# Shaping a minibinder for a Bacteroidota nuclease-like domain

The binder covers a surface of helices and loops, with aromatic, aliphatic and charged side chains, on a PD-(D/E)XK endonuclease-like domain-containing protein from Bacteroidota. It is a 64-residue minibinder that reaches this target with two helices. All structures and binding effects here are computed, and none is measured.

Target sequence: MDKPNIFQIATKELSQDAFLTWMLKWAAPGQRENDPKLYECARQFVIMLLKESPDFQITSLDAGRQWNNVDVWAEINDDTLLIIEDKKYATEHGNQLDTYREMAQEWCLHPDRNKTWKLVCVYLKTGNEAAKDLAEIKKKHYDTIGRADLVKLFKRHTDV

Starting binder: MSKEERRKRRKELLEKAFRKAYRKLVDAFEEVIENEDLSEEEKREEIKKRFQEIKKEYEKVLKQ

Backbone model:
């Protein structure tokens, strides 16, 4: 299994989305052989995003960018779809987070899945959000996770 | 030096450069996130700018 290449993921610009996608790709089980430290960092990242226990087992993972305007996605264990968004504010339409969740839910329920997949929606907050805005995001069934929590995790593994 | 030895030394060079780039990406991410003087949009733009600089540095090593 080839190592995730952050610069192939970031064909134009190395954005936050490309970095997060690259980190998720390290959680694929075959990556443990390539870099056990990055694999463990990525596994902890998945556990944080899914709110799973520390002994959660990842049996398969595929991740990407820009699925139907969803910033970052991951298919995990053939039973879970994770989406990550970091833009709360609507265009003129005002419903971007709802639209993404609804499309993701439709995908999870689609007959091609062989079963109903679990959907986990994460909003990646900047820390600038008003409490009212965070409450609205949570009403849309997005878990909120802070970039500071990500930094703490990634720094524990910087000597990889 | 054998062909295999040259390949191994290049792999080690690239691994070191990658680890340095990773540390720089994480440090840049932390510094920008903790800067309370920046708006959400300014944080996104600053992250993008710093990540591009780190990418360019790493690409120089790839071309050696």
């Amino acid at each position: 299994m080839d190592k995730p290449n952050i610069f192939q993921i970031a064909t134009k610009e190395l954005s936050q989305d490309a970095f997060l996608t690259w980190m998720l790709k390290w959680a694929a089980p075959g990556q443990r052989e390539n870099d056990p430290k990055l694999y463990e960092c990525a596994r902890q990242f998945v556990i944080m995003l899914l709110k799973e226990s520390p002994d959660f087992q990842i049996t398969s993972l595929d991740a990407g960018r820009q699925w139907n305007n969803v910033d970052v996605w991951a298919e995990i264990n053939d039973d879970t779809l994770l989406i990550i968004e970091d833009k709360k504010y609507a265009t003129e339409h005002g419903n971007q987070l709802d639209t993404y969740r609804e499309m993701a839910q439709e995908w999870c329920l689609h007959p091609d899945r062989n079963k109903t997949w679990k959907l986990v929606c994460v909003y990646l907050k900047t820390g600038n959000e008003a409490a009212k805005d965070l409450a609205e995001i949570k009403k849309k069934h997005y878990d909120t996770i802070g970039r500071a929590d990500l930094v703490k995790l990634f720094k524990r593994h910087t000597d990889v | 030096m054998s062909k295999e030895e040259r390949r191994k030394r290049r792999k080690e060079l690239l691994e070191k450069a990658f680890r340095k780039a990773y540390r720089k990406l994480v440090d840049a991410f932390e510094e920008v996130i903790e800067n309370e003087d920046l708006s959400e949009e300014e944080k996104r733009e600053e992250i993008k700018k710093r990540f591009q600089e780190i990418k360019k540095e790493y690409e120089k090593v790839l071309k050696q």

Each step makes substitutions in the working design, the best binder so far, and is compared with it.

## Step 1: p.Arg23Ile

What happens when a first-helix arginine becomes isoleucine?

Prediction: The calculation is indifferent, and Arg23 stays. Either side chain only grazes target Thr158, so the added hydrophobicity apparently finds little use.

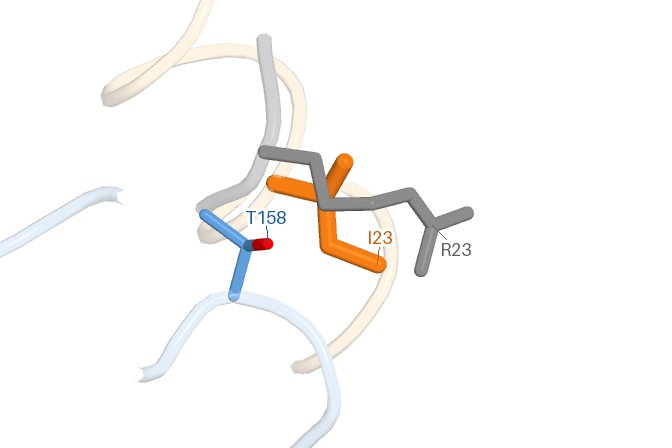
Binder p.Arg23Ile near target Thr158, with the old side chain gray, the new one orange and target residues blue. Only one of the repeated predictions is pictured each time, with dashes for its possible hydrogen bonds; a bond that most other predictions lack is treated as absent in the text.

## Step 2: p.Asp27Gln, p.Lys55Glu

How does removing a charge on the first helix while reversing one on the second fare?

Prediction: The pair is disfavored by the calculation, with no reliable placement on the target. Asp27 only brushes target Lys155, while Lys55 rests against target Phe7. Glutamate may suit that ring less well, but neither substitution is isolated.

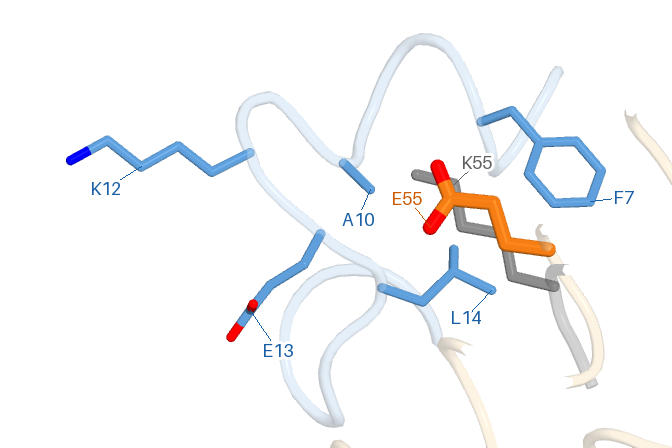
Binder p.Lys55Glu with target Phe7, Ala10 and Leu14.

## Step 3: p.Ile33Leu, p.Arg44Phe, p.Phe51Tyr

What follows from reshaping an aliphatic residue, replacing a charge with a ring and adding a hydroxyl?

Prediction: The calculation disfavors the set and leaves the binding mode uncertain. In the working design, Ile33 meets target Arg147, Arg44 forms a salt bridge with target Asp86, and Phe51 lies against target Leu14 and Phe19. Any of these could be disturbed.

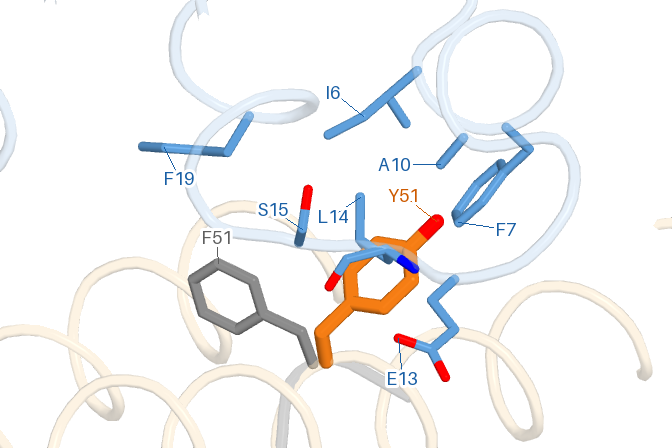
Binder p.Phe51Tyr, overlaid on the earlier pose, with target Leu14 and Phe19.

## Step 4: p.Arg19Ile, p.Asp27Gly, p.Ile47Val

What do smaller side chains across both helices do?

Prediction: They are disfavored, and no dependable complex emerges. The original contacts are modest: Arg19 leans on target Val160, while Asp27 and Ile47 skim target Lys155 and Gln16, respectively. Glycine might weaken the first helix, though the cause is unresolved.

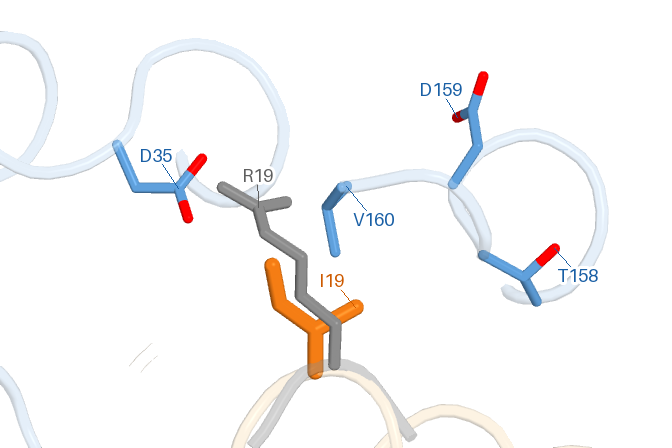
Binder p.Arg19Ile, overlaid on the earlier pose, with target Thr158 and Val160.

## Step 5: p.Leu25Lys, p.Phe29Tyr, p.Phe51Tyr

How does the interface respond to an added charge and two hydroxyls?

Prediction: This variant is disfavored, its position uncertain. Leu25 and Phe51 normally contact target Phe19, and Phe29 meets target Gln16 and Val151. Burying polar groups on this largely oily surface is plausibly costly.

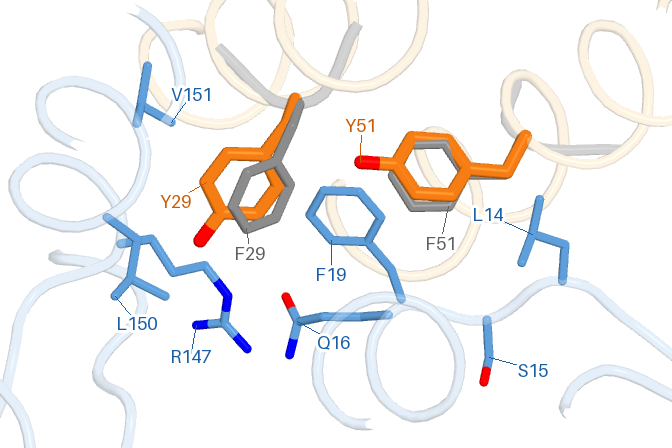
Binder p.Phe29Tyr and p.Phe51Tyr, overlaid on the earlier pose, with target Gln16, Phe19 and Val151.

## Step 6: p.Glu15Ile, p.Tyr22Phe, p.Phe51Ile

What about making two first-helix positions less polar while trimming a second-helix ring?

Prediction: The calculation disfavors the combination and cannot place it with confidence. It removes the groups behind Glu15's salt bridge to target Lys3 and Tyr22's hydrogen bond to the target Phe154 backbone, along with the Phe51 ring. Their separate costs are unknown.

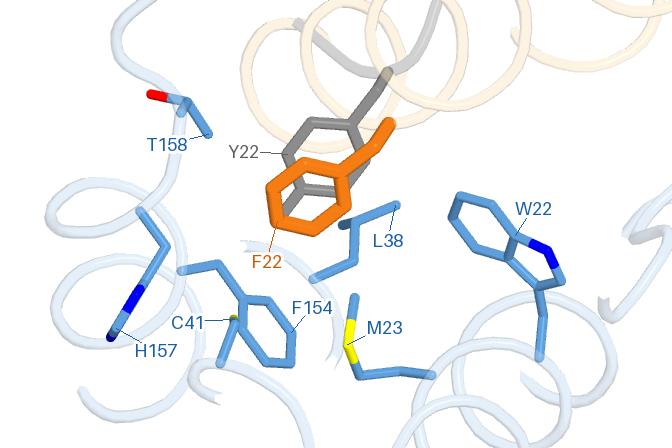
Binder p.Tyr22Phe with target Trp22, Met23 and Phe154.

## Step 7: p.Tyr22Ser, p.Arg44His, p.Lys55Arg

What comes of shrinking two side chains and exchanging lysine for arginine?

Prediction: The trio is strongly favored by the calculation and becomes the working design. Ser22 keeps only target Trp22 from tyrosine's broad footprint, and His44 gives up the bridge to target Asp86. Arg55 retains target Phe7, adds target Leu14 and hydrogen-bonds to the backbone of target Phe7 and Ala10. Binder Arg23 also gains a salt bridge to target Asp35.

Arginine's guanidinium suits backbone carbonyls, and a smaller residue 22 may let the helix settle differently, but the credit belongs to the set.

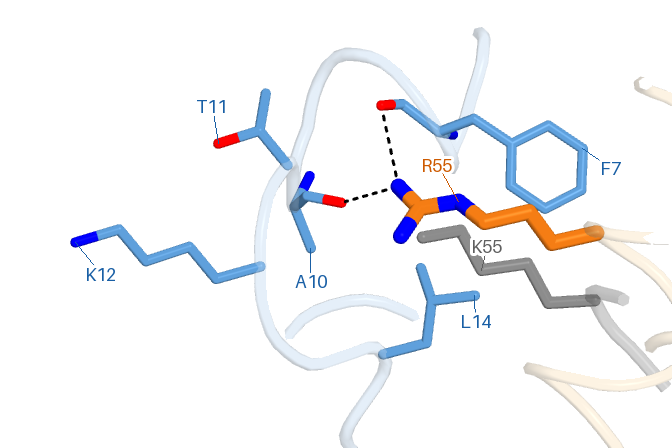
Binder p.Lys55Arg with target Phe7, Ala10 and Leu14.

## Step 8: p.Val26Leu, p.Asp27Glu, p.Ile33Val

How do three conservative first-helix changes fare?

Prediction: They are favored and carried forward together. Leu26 keeps valine's contacts with target Phe19, Trp22, Phe154 and Thr158 and also reaches target Met23, perhaps filling the hydrophobic patch better. Glu27 just reaches target Val160, while Val33 preserves contact with target Arg147 and Val151.

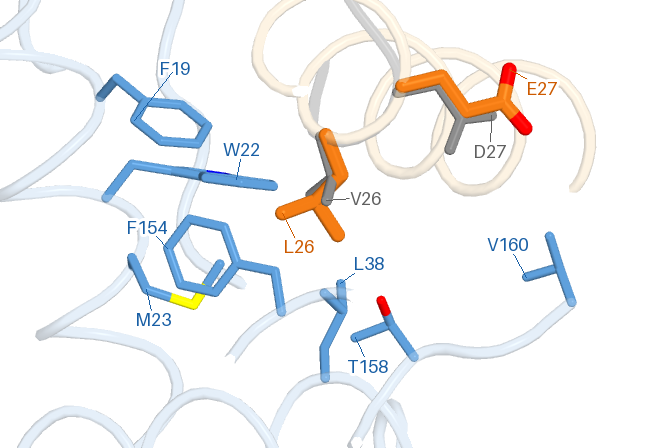
Binder p.Val26Leu and p.Asp27Glu with target Phe19, Met23, Phe154 and Val160.

## Step 9: p.Leu26Gln

What does an amide do in this leucine's place?

Prediction: The calculation strongly disfavors it. Leucine's close packing among target Phe19, Trp22, Met23 and Phe154 gives way to glancing contacts, and binder Arg23 loses its salt bridge. An amide probably cannot recover the cost of leaving water in such nonpolar surroundings.

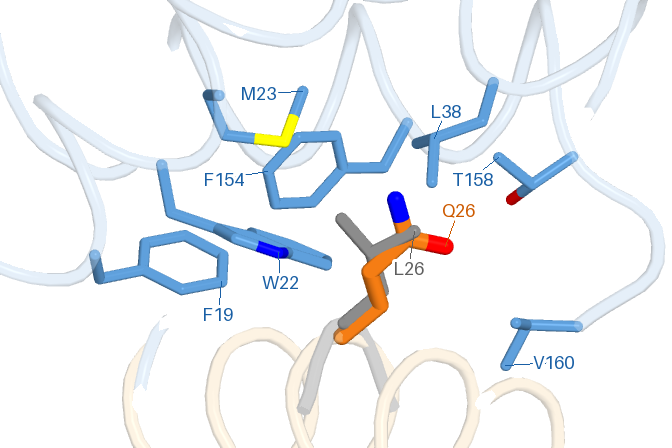
Binder p.Leu26Gln with target Phe19, Trp22, Met23 and Phe154.

## Step 10: p.Phe51Ile

How does a branched hydrophobe compare with this second-helix ring?

Prediction: Isoleucine is heavily disfavored. It keeps target Leu14 and picks up target Ile6, but loses target Phe19. Hydrophobicity alone seems insufficient without phenylalanine's reach and flat face.

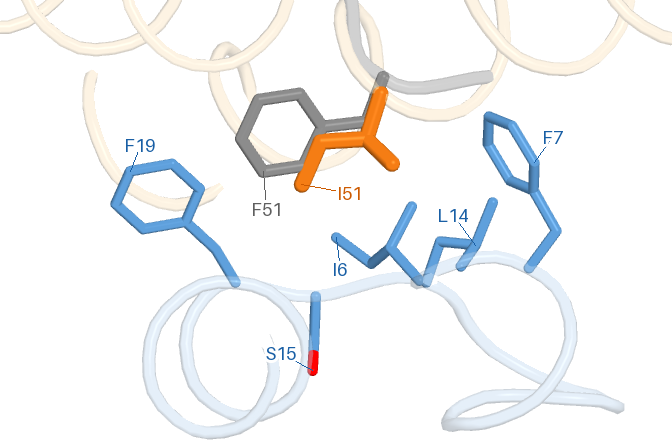
Binder p.Phe51Ile with target Ile6, Leu14 and Phe19.

## Step 11: p.Arg55Leu

What if the arginine beside target Phe7 becomes leucine?

Prediction: The change is strongly disfavored. Leu55 still touches target Phe7, but loses arginine's hydrogen bonds to the backbone of target Phe7, Ala10 and Thr11, and its packing against target Thr11 and Leu14. This loop appears to need a long hydrogen-bond donor.

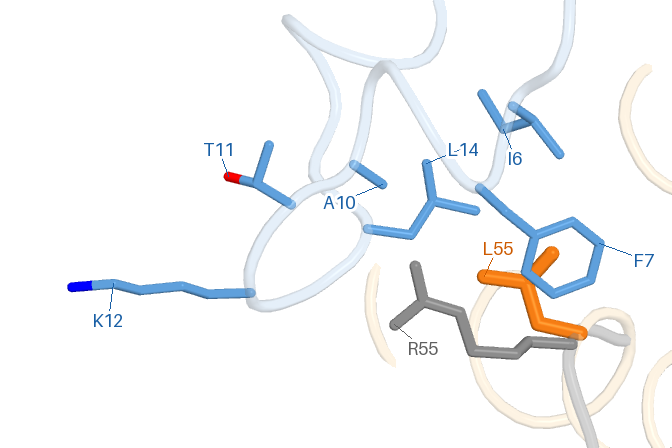
Binder p.Arg55Leu with target Phe7, Ala10, Thr11 and Leu14.

## Step 12: p.Phe51Asn

What does a small polar residue do at position 51?

Prediction: The calculation disfavors asparagine, though less severely than isoleucine. Asn51 also loses target Phe19, but hydrogen-bonds to the target Leu14 backbone, while binder Gln52 gains a bond to the target Lys12 backbone. These may partly offset the missing ring.

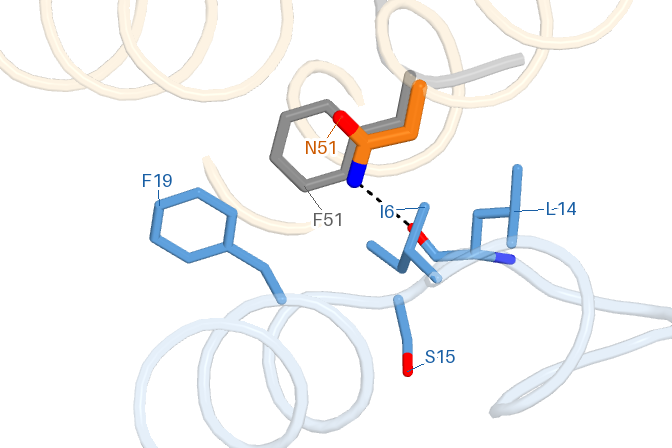
Binder p.Phe51Asn with target Leu14 and Phe19.

## Step 13: p.Arg55Glu

How does charge reversal at position 55 fare alone?

Prediction: It is sharply disfavored. Glu55 retains packing against target Phe7 and Leu14, yet arginine's backbone hydrogen bonds disappear. Like leucine, a carboxylate cannot donate to carbonyls, which likely explains both results.

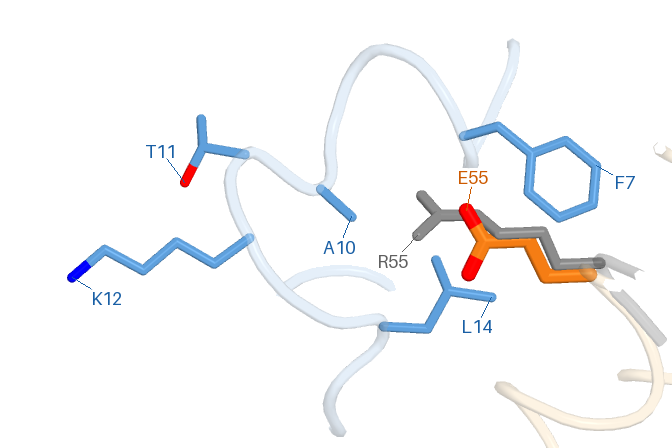
Binder p.Arg55Glu with target Phe7, Ala10, Thr11 and Leu14.

## Step 14: p.Leu25Ile, p.Lys48Glu

What follows from a leucine isomer on the first helix and a reversed charge on the second?

Prediction: The calculation favors the pair, and both enter the working design. Ile25 adds target Phe7 and Phe19 to leucine's contacts with target Ile6 and Trp22. Glu48 trades lysine's salt bridge with target Glu13 for a like-charge approach, but gains packing and a backbone hydrogen bond at target Leu14. These gains may together outweigh the repulsion.

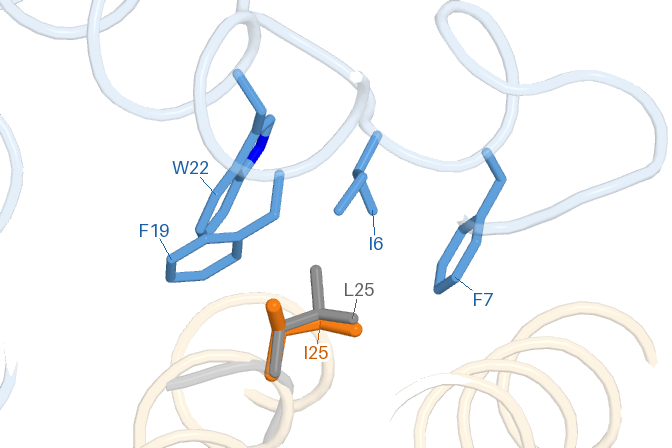
Binder p.Leu25Ile with target Ile6, Phe7, Phe19 and Trp22.

## Step 15: p.Glu30Val

What happens when a first-helix glutamate becomes a small hydrophobe?

Prediction: Valine is favored and is kept. Glu30 touches target Val151 and hydrogen-bonds to target Thr158, whereas Val30 sits against target Phe154 and Lys155. Binder Leu26 also reaches target His157. A nonpolar group probably suits the ring and lysine's hydrocarbon stem better than a carboxylate.

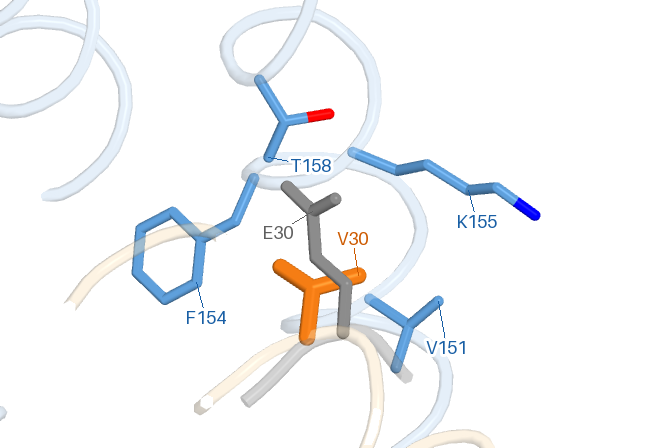
Binder p.Glu30Val with target Val151, Phe154, Lys155 and Thr158.

## Step 16: p.Phe29Met, p.Glu34Tyr, p.Glu48Leu

What comes of removing one ring, adding another and dropping acidic charges?

Prediction: The variant is neither favored nor disfavored, so the working design stands. Met29 keeps target Phe19 but loses target Gln16, Leu150 and Phe154. Tyr34 takes these over, giving up glutamate's salt bridge to target Lys155, while Leu48 loses the hydrogen bond to target Leu14. Gains and losses appear to cancel.

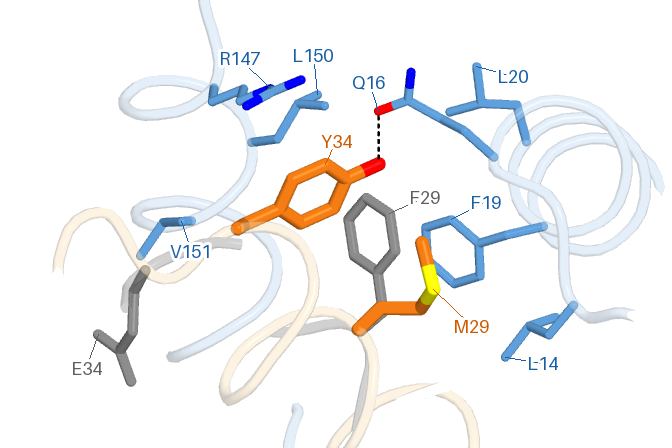
Binder p.Glu34Tyr and p.Phe29Met with target Gln16, Phe19 and Leu150.

## Step 17: p.Leu26Glu, p.Phe51Met

How do an acid at position 26 and a flexible hydrophobe at 51 fare together?

Prediction: The calculation strongly disfavors them and finds no trustworthy arrangement. Leu26 and Phe51 both contact target Phe19 in the working design. Placing a charge among aromatics while removing a ring likely damages this patch, although the effects cannot be separated.

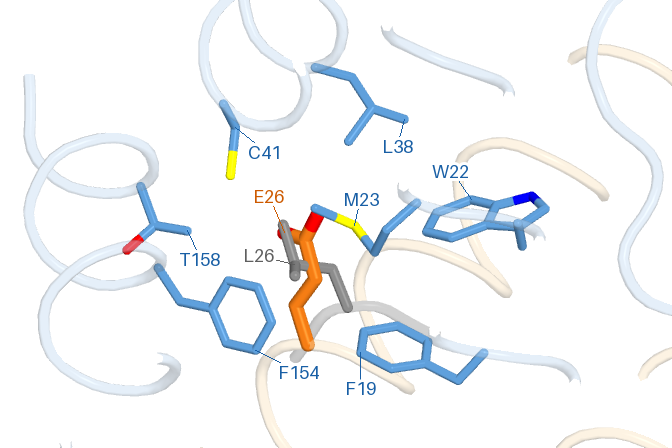
Binder p.Leu26Glu with target Phe19, Trp22 and Phe154.

## What this target wants

The best design comes from step 15 and includes the substitutions of steps 7, 8 and 14. It is strongly favored over the start, with a confidently predicted interface.

Final binder: MSKEERRKRRKELLEKAFRKASRKILEAFVEVVENEDLSEEEKHEEIEKRFQEIRKEYEKVLKQ

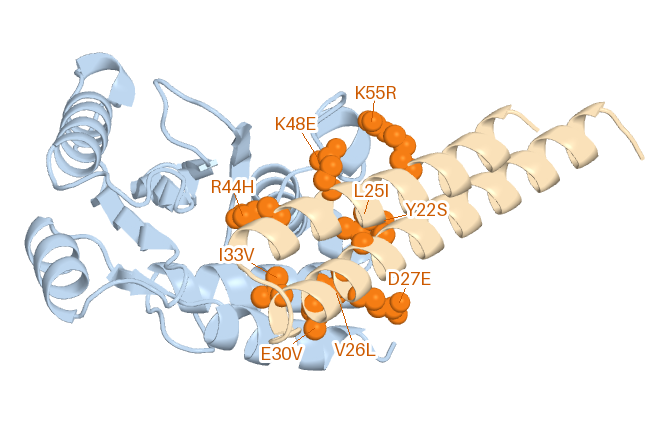
The final complex, with the target pale blue, the binder pale orange and side chains that differ from the start as orange spheres.

The predictions favor a hydrophobic first-helix face, with binder Ile25, Leu26, Phe29 and Val30 covering the patch around target Phe19, Trp22 and Phe154. Small Ser22 fits beside it, though its contribution is never isolated. At the margins, binder Arg23, Glu34 and Glu40 pair with target Asp35, Lys155 and Arg147, respectively.

On the second helix, the predictions favor an aromatic Phe51 against target Leu14 and Phe19, and a long donor, Arg55, for the backbone of target Phe7, Ala10 and Thr11. They argue against polar side chains at binder position 26, glutamate at 30, smaller replacements for the ring at 51, and residues at 55 that cannot donate hydrogen bonds.